# Mutating a nanobody against a Streptomyces helicase associated domain

The surface covered by this nanobody, on a helicase associated domain protein from Streptomyces, consisted of two helical stretches and the loops that follow them. It offered hydrophobic side chains, exposed backbone and charges of both signs.

Target sequence: MTKSPRKAQQAFQRGLAALTQWVEREGADRSVPRGHGEPIAVHGEAEPVTVKLGICITNTKTRRDKLTTDQLDALRKLGVGWA

Starting nanobody: EVQLVESGGGLVKPGGSLRLSCAASGFTLSWSEMAWFRQAPGKEREFVSKIRSSGSTYYADSVKGRFTISRDNAKNSLYLQMNSLRAEDTAVYYCARSHLGMGDDYGIWGQGTLVTVSS

In silico complex, binder last:
């Protein structure tokens, strides 16, 4: 079974939005707490969507070889050291 | 691309002052912990000063009361005001950005700017 590329890109964009929001509020020099959920506003959703940001960061690092150059660039701009 | 570019170094007499600048591009400087380090010939690179994303500032004992770190968010730039300069302040000065969530662990560095304090 293969995942849709559009679905994978959408998941990345939600994680990136959540990380950006967290960094803007808390600063890039603070660790994201393990288990942290970050609520984000998503176009077309009546309620905020909660991103499991602590898990999202870990999973993204594990799958870093699957990220595009543009995705790596976005992470590097936020200070992600392995990107 | 993420870059840091230092400027403002030069030759100054003991007791003089210099202001170093570090222009950041490709990221928002105020979101990050930023630091100044220096390296004199034949010595290990040493911490000079840092400013956290919160705005809290820290200084090495050797420069307290003489140096002031600051930033200008509109210009996306970091500064080091160096007053009452001494011969032992002679060094190449570097600015650096910490990794995400890794205070005191710096992954992006500028090329450095030379400060020479000599009569």
């Amino acid at each position: 079974m293969t995942k849709s590329p559009r679905k994978a890109q959408q998941a990345f964009q939600r994680g990136l939005a959540a990380l950006t929001q967290w960094v803007e509020r808390e600063g890039a020099d603070r660790s994201v707490p393990r288990g942290h959920g970050e609520p984000i506003a998503v176009h077309g959703e009546a309620e905020p969507v909660t991103v499991k940001l602590g898990i999202c960061i870990t999973n993204t690092k594990t799958r870093r070889d699957k990220l595009t150059t543009d995705q790596l660039d976005a992470l590097r701009k936020l200070g992600v050291g392995w990107a | 691309e993420v870059q840091l570019v230092e400027s403002g170094g030069g030759l100054v007499k003991p007791g003089g002052s210099l202001r170093l600048s570090c222009a950041a591009s490709g990221f928002t400087l105020s979101w990050s912990e930023m630091a100044w380090f220096r390296q004199a010939p034949g010595k290990e690179r040493e911490f000079v000063s840092k400013i956290r994303s919160s705005g809290s500032t820290y200084y090495a004992d050797s420069v307290k009361g003489r140096f002031t770190i600051s930033r200008d968010n509109a210009k996306n730039s970091l500064y080091l005001q160096m007053n009452s300069l001494r011969a032992e302040d002679t060094a190449v000065y570097y600015c650096a950005r910490s990794h995400l969530g890794m205070g005191d662990d710096y992954g992006i560095w500028g090329q450095g700017t030379l400060v020479t304090v000599s009569s």

All structures and binding effects here came from computation, not measurement. Numbering is sequential along each chain and follows no antibody scheme.

In the starting model, binder W31 in CDR1 lay against target V23, E24 and L78, while R52 and S53 in CDR2 engaged target D29. CDR3 hydrogen-bonded to the target through R97, L100 and G101, and framework V2 rested on target R76 and K77. Each round mutated the best design so far, called the template.

## Round 1: W31V+R52S+H99E

Modeling suggested that, upon W31V+R52S+H99E, the binder lost affinity for the target. The mutations removed the indole covering target V23, E24 and L78, took away the salt bridge to target D29, and put an acid where histidine had met target G81. The variant could not be placed reliably, and any of these could have contributed.

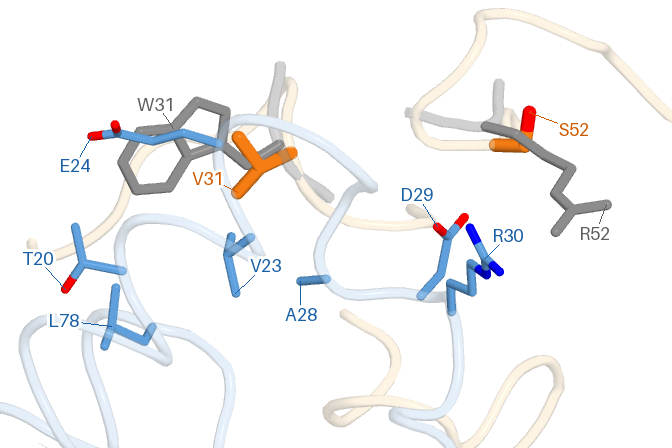
W31V and R52S near target V23, E24, D29 and L78, with old side chains gray, new ones orange and target residues blue. Only one of the repeated predictions is pictured each time, with dashes for its possible hydrogen bonds; the text follows the consensus of the predictions, so the two can differ.

## Round 2: S32R+L100F

The S32R+L100F variant was predicted to leave the binder less able to bind. Binder S32 had only grazed target A28, whereas L100 had nestled among target L19, A28, G79 and V80. Both replacements were bigger, so crowding was plausible, but there was no dependable pose to confirm it.

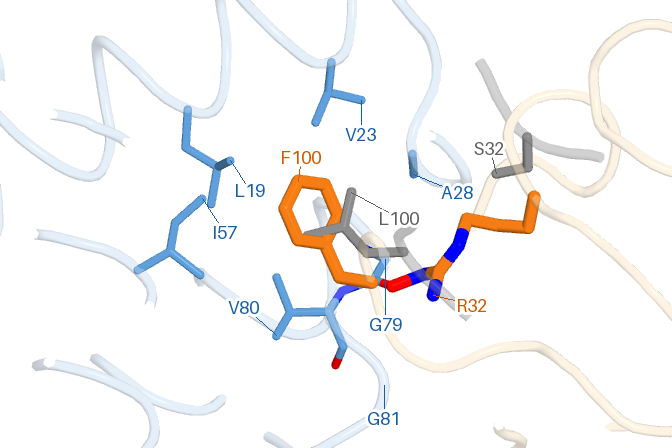
L100F and S32R with target L19, A28, G79 and V80.

## Round 3: R52S

Benchmarked against the template, R52S ranked lower for predicted binding. Binder R52 had formed a salt bridge with target D29, and serine has neither the charge nor the reach to replace it. Although the variant's placement was uncertain, this lone mutation suggested that the pairing mattered.

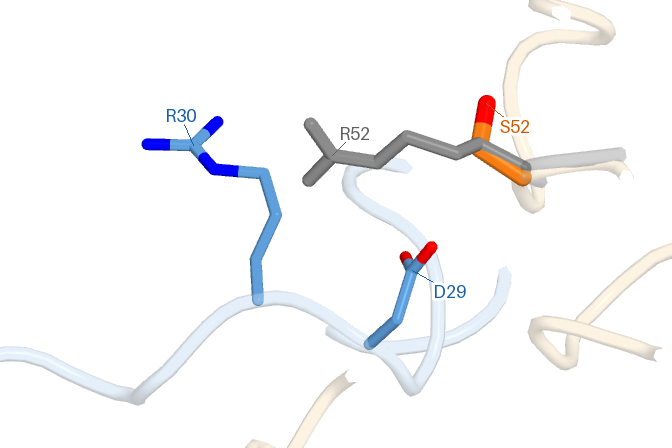
R52S beside target D29 and R30.

## Round 4: S32K+E33K+G101M

The computed outcome of S32K+E33K+G101M was a loss of binding. Binder E33 had sat close to the likewise negative target D29, so lysine looked reasonable there. However, G101 had used its backbone to bond with target A28 and S31, an approach that a side chain might obstruct. With no trustworthy pose, and a lysine also added at binder position 32, the cause stayed open.

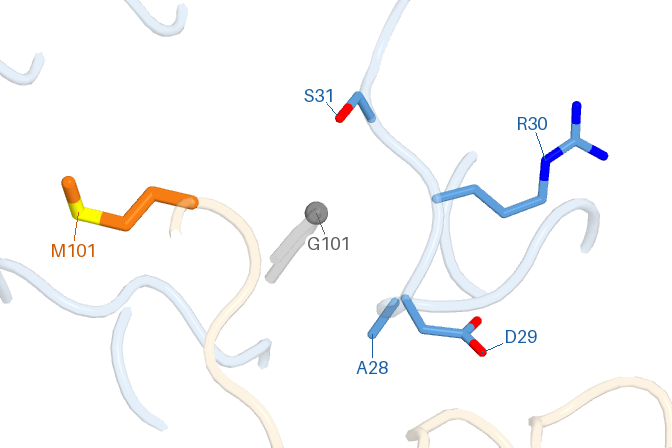
G101M, laid onto the earlier design's pose, with target A28, D29, R30 and S31.

## Round 5: F27E+W31V+E33N

For F27E+W31V+E33N, the prediction was a regression from the template. Asparagine removed the negative charge beside target D29, but CDR1 also gave up the broad face of W31 and the phenylalanine that had brushed target K77. Lost packing may have outweighed any electrostatic relief, though the model settled on no clear arrangement.

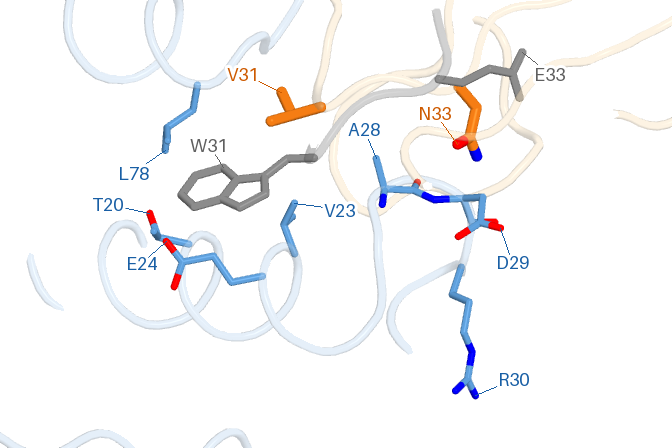
W31V and E33N with target V23, E24, D29 and L78.

## Round 6: E33L

Modeling suggested that, upon E33L, the binder gained affinity. Glutamate at this CDR1 position had pressed against target D29, bringing like charges together. Leucine kept the contact without the charge, so relief of repulsion was the likely explanation. The E33L variant replaced the starting design as the template.

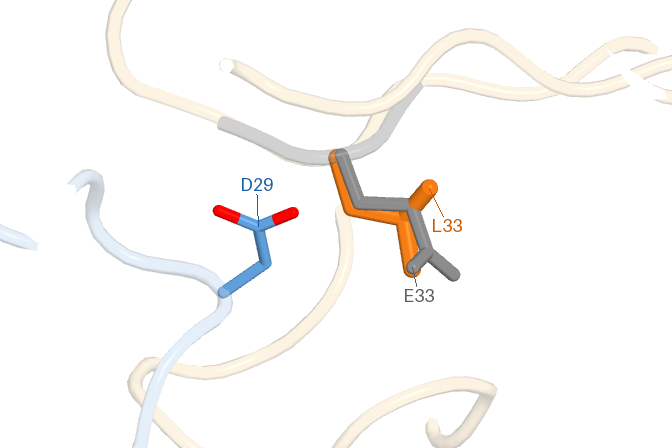
E33L next to target D29.

## Round 7: W31I+H99E+Y106F

The W31I+H99E+Y106F variant was expected to be less able to bind. In the template, W31 spanned target T20, V23, E24 and L78, more surface than isoleucine could easily cover. Binder H99 touched target G81, and Y106 had no lasting contact. That made the first two mutations the likelier causes, but the variant gave no reliable complex.

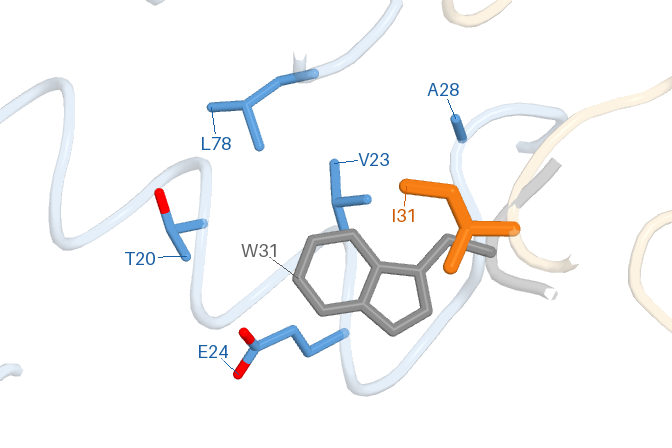
W31I with target T20, V23, E24, A28 and L78.

## Round 8: L33E+H99R+G101I

Compared with the template, L33E+H99R+G101I ranked far lower for predicted binding. L33E undid the previous gain by restoring the acid near target D29. G101I put a branched side chain where the binder's backbone had approached target A28 and S31, which may have added to the cost. The pose was unresolved, and the effect of H99R, by target G81, could not be separated.

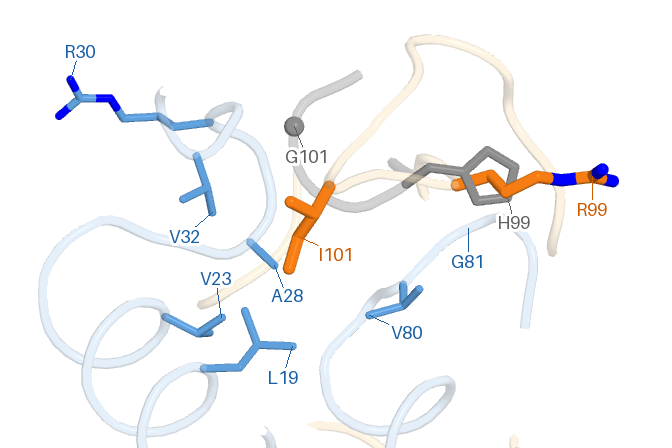
G101I and H99R with target A28, R30, V80 and G81.

## Round 9: G26N+F27N

The modeled outcome of G26N+F27N was a large loss of binding. Both CDR1 residues had merely skimmed target K77, so their contacts did not explain it, and the variant had no convincing placement. Losing a flexible glycine and an aromatic ring that often supports CDR1 might have altered the loop's shape.

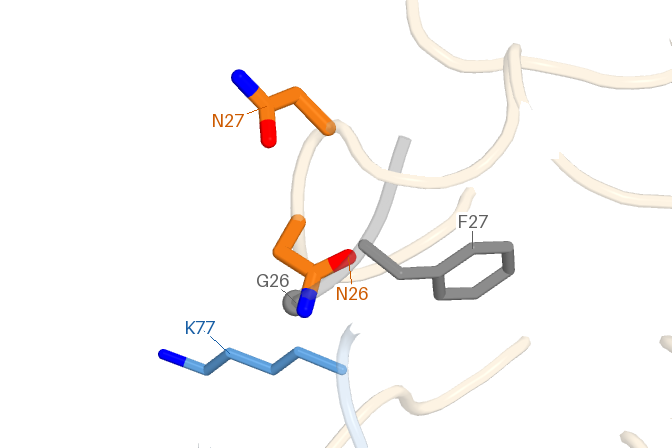
G26N and F27N, laid onto the earlier design's pose, near target K77.

## Round 10: L33Y+S53H+I108Y

For L33Y+S53H+I108Y, the prediction was a steep regression from the template. Binder L33 had leaned on target D29 and S53 had hydrogen-bonded to it, while I108 in CDR3 lightly touched target R76. Bringing in several rings together may have disturbed the fit, particularly around that aspartate, but no credible pose showed how.

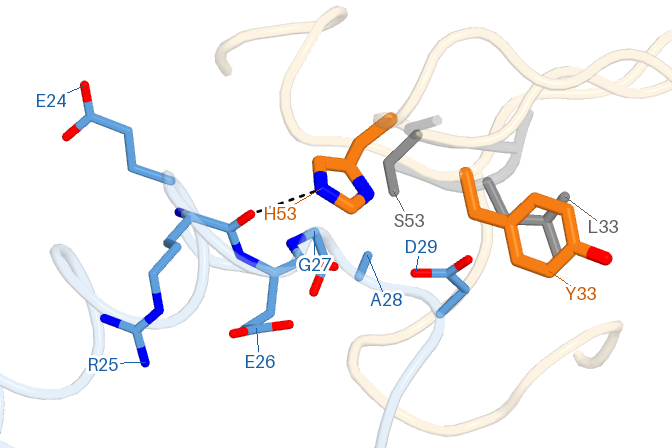
S53H and L33Y with target E26, G27, A28 and D29.

## Round 11: F27L+R97K+L100R

Modeling suggested that, upon F27L+R97K+L100R, the binder lost much of its affinity. Binder R97 had hydrogen-bonded to the backbone of target R76, and lysine keeps the charge but changes the reach and geometry. L100R placed a charge where leucine had met target G79 and V80, and F27L removed the ring near target K77. Each was a possible liability in a variant that could not be positioned with confidence.

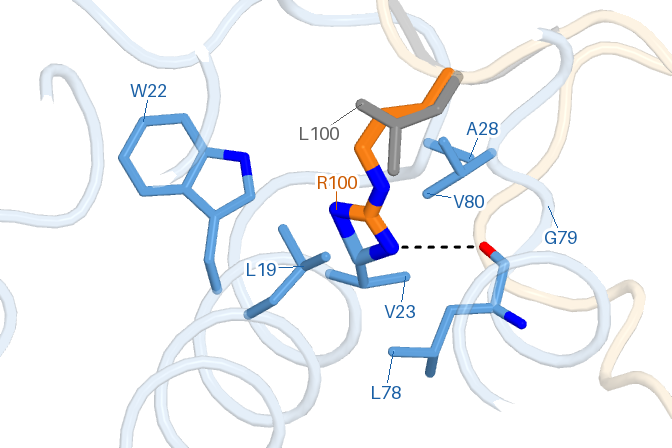
L100R with target L19, W22, V23, G79 and V80.

## Round 12: W31V+H99R+M102E

The W31V+H99R+M102E variant was predicted to leave the binder better able to bind. Binder V31 kept the backbone hydrogen bond to target A28 and the contact with target V23, but no longer reached T20, E24 or L78. In CDR3, R99 lay against target G81 as histidine had, and position 102 made no persistent contact before or after.

These contacts did not explain the gain, and no single mutation could take the credit. All three were carried into the new template.

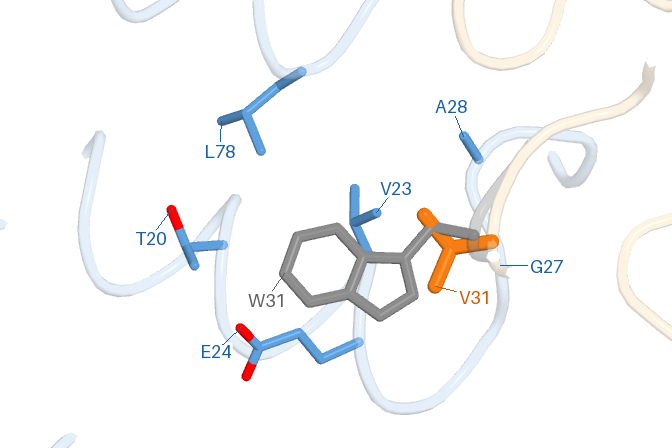
W31V with target T20, V23, E24, A28 and L78.

## Round 13: R97L

Benchmarked against the template, R97L ranked far lower for predicted binding. Binder R97 had hydrogen-bonded to the backbone of target R76 and K77, near the end of a helix, where exposed carbonyls suit a positive donor. Leucine's side chain cannot make such bonds. No firm pose emerged, but this isolated change pointed to the arginine as an anchor.

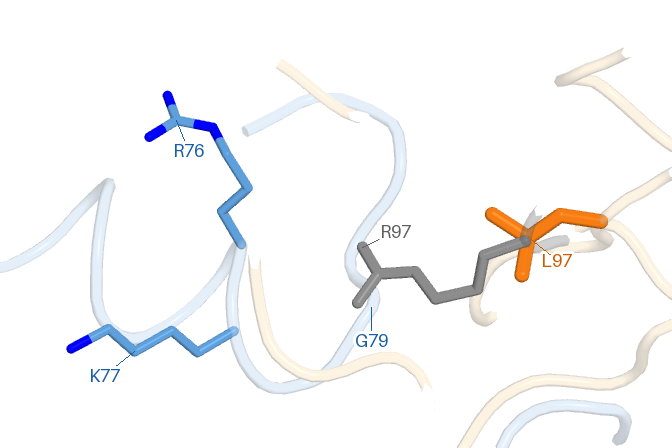
R97L with target R76, K77 and G79.

## Round 14: V31I+S98R

The computed outcome of V31I+S98R was a large loss of binding. Binder V31 had touched target V23 and bonded to the backbone of target A28, and isoleucine added only one carbon. S98 had no stable target contact, so a bulky arginine there may have acted by distorting CDR3. Without a dependable structure, that remained a guess.

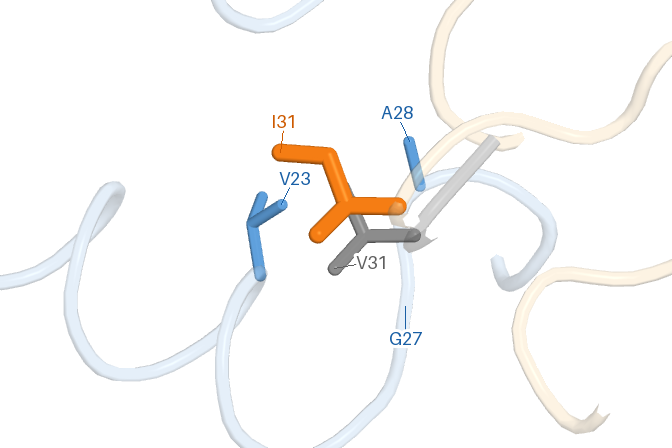
V31I near target V23, G27 and A28.

## Round 15: S53F

For S53F, the prediction was no real change from the template. This CDR2 position lost its side-chain hydrogen bond to target D29 but kept the one from its backbone, and the new ring settled against target R25, E26 and G27. The added packing seemed to offset the lost bond. The template kept its serine.

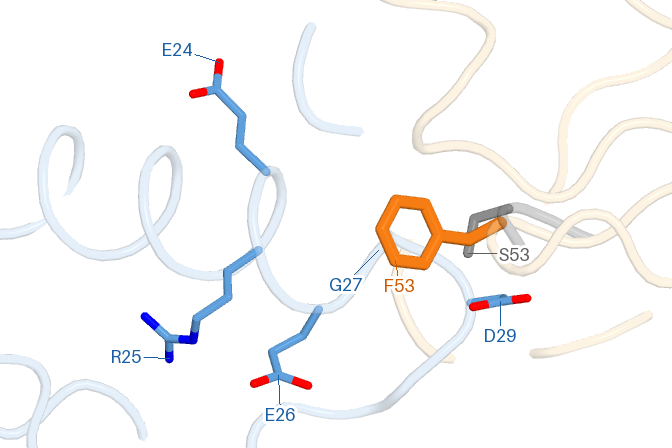
S53F with target R25, E26, G27 and D29.

## Round 16: V31I+L33A+R99G

Modeling suggested that, upon V31I+L33A+R99G, the binder lost affinity. Binder I31 reached target A28 and L78 as well as V23, and A33 still met target D29, but G99 made only glancing contact with target A28, G79 and G81.

Unmutated binder residues shifted too. R52 gained a hydrogen bond to the backbone of target D29. R97 picked up contact with target G79 but lost its bond to target K77, and L100 gained a backbone bond with target A28 while losing its packing against target L19 and G79. Poorer seating of CDR3 may have outweighed the new contacts.

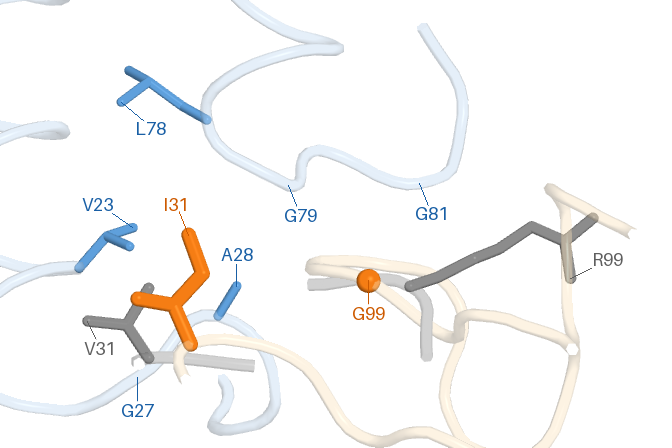
V31I and R99G with target V23, A28, L78, G79 and G81.

## Round 17: V31W+S32M

The V31W+S32M variant was expected to be better able to bind. Tryptophan again covered target T20, V23, E24 and L78, keeping the backbone bond to A28. Binder M32 sat against target A28 and L78, where serine had hardly reached A28. Binder F27 also closed onto target K77, although R97 lost its bond to that residue's backbone. Fuller coverage of the hydrophobic patch probably helped, but neither mutation was tested alone. Both were kept.

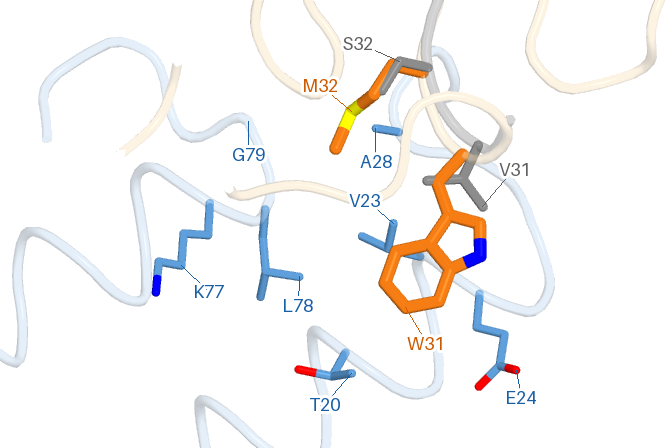
V31W and S32M with target T20, V23, E24, A28 and L78.

## The best design

The round 17 variant was the best overall, differing from the start by S32M+E33L+H99R+M102E. It ranked far above the start for predicted binding, with moderate confidence in its modeled interface.

Final sequence: EVQLVESGGGLVKPGGSLRLSCAASGFTLSWMLMAWFRQAPGKEREFVSKIRSSGSTYYADSVKGRFTISRDNAKNSLYLQMNSLRAEDTAVYYCARSRLGEGDDYGIWGQGTLVTVSS

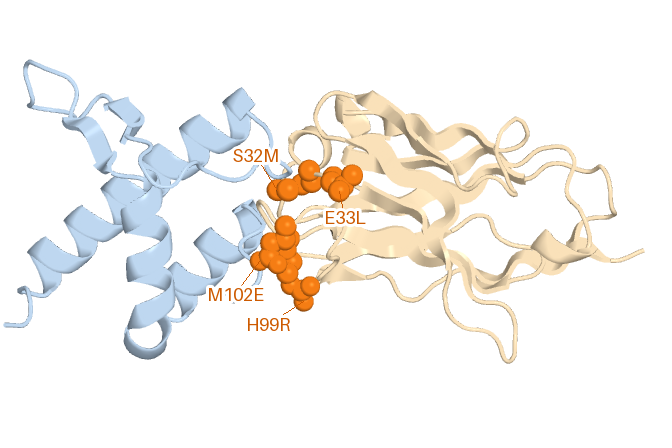
The whole final complex, with the target pale blue, the binder pale orange and side chains that differ from the start as orange spheres.

## What this target wants from a binder

The clearest preferences came from single mutations. Around target D29, the predictions favored a positive arginine at binder position 52 and an uncharged leucine over glutamate at 33. Position 53 accepted either serine or phenylalanine. Near the backbone of target R76, they strongly favored a hydrogen-bonding arginine at binder position 97 over leucine.

Combined mutations gave more tentative guidance. The predictions favored tryptophan at binder position 31 together with methionine at 32, covering the patch around target V23, A28 and L78, although valine at 31 also appeared in an improved design. In CDR3, they favored keeping hydrophobic L100 and small G101, whose backbones bonded to the target's loops. Binder R99 and E102 belonged to a favorable combination, with their separate value unknown.

The predictions argued against an acid at binder position 33 and against stripping the arginine from 52 or 97. Bulk at 101, phenylalanine or arginine at 100, a positive residue at 32 or 98, and replacements of G26 or F27 appeared only in lower-ranked combinations, so they also called for caution.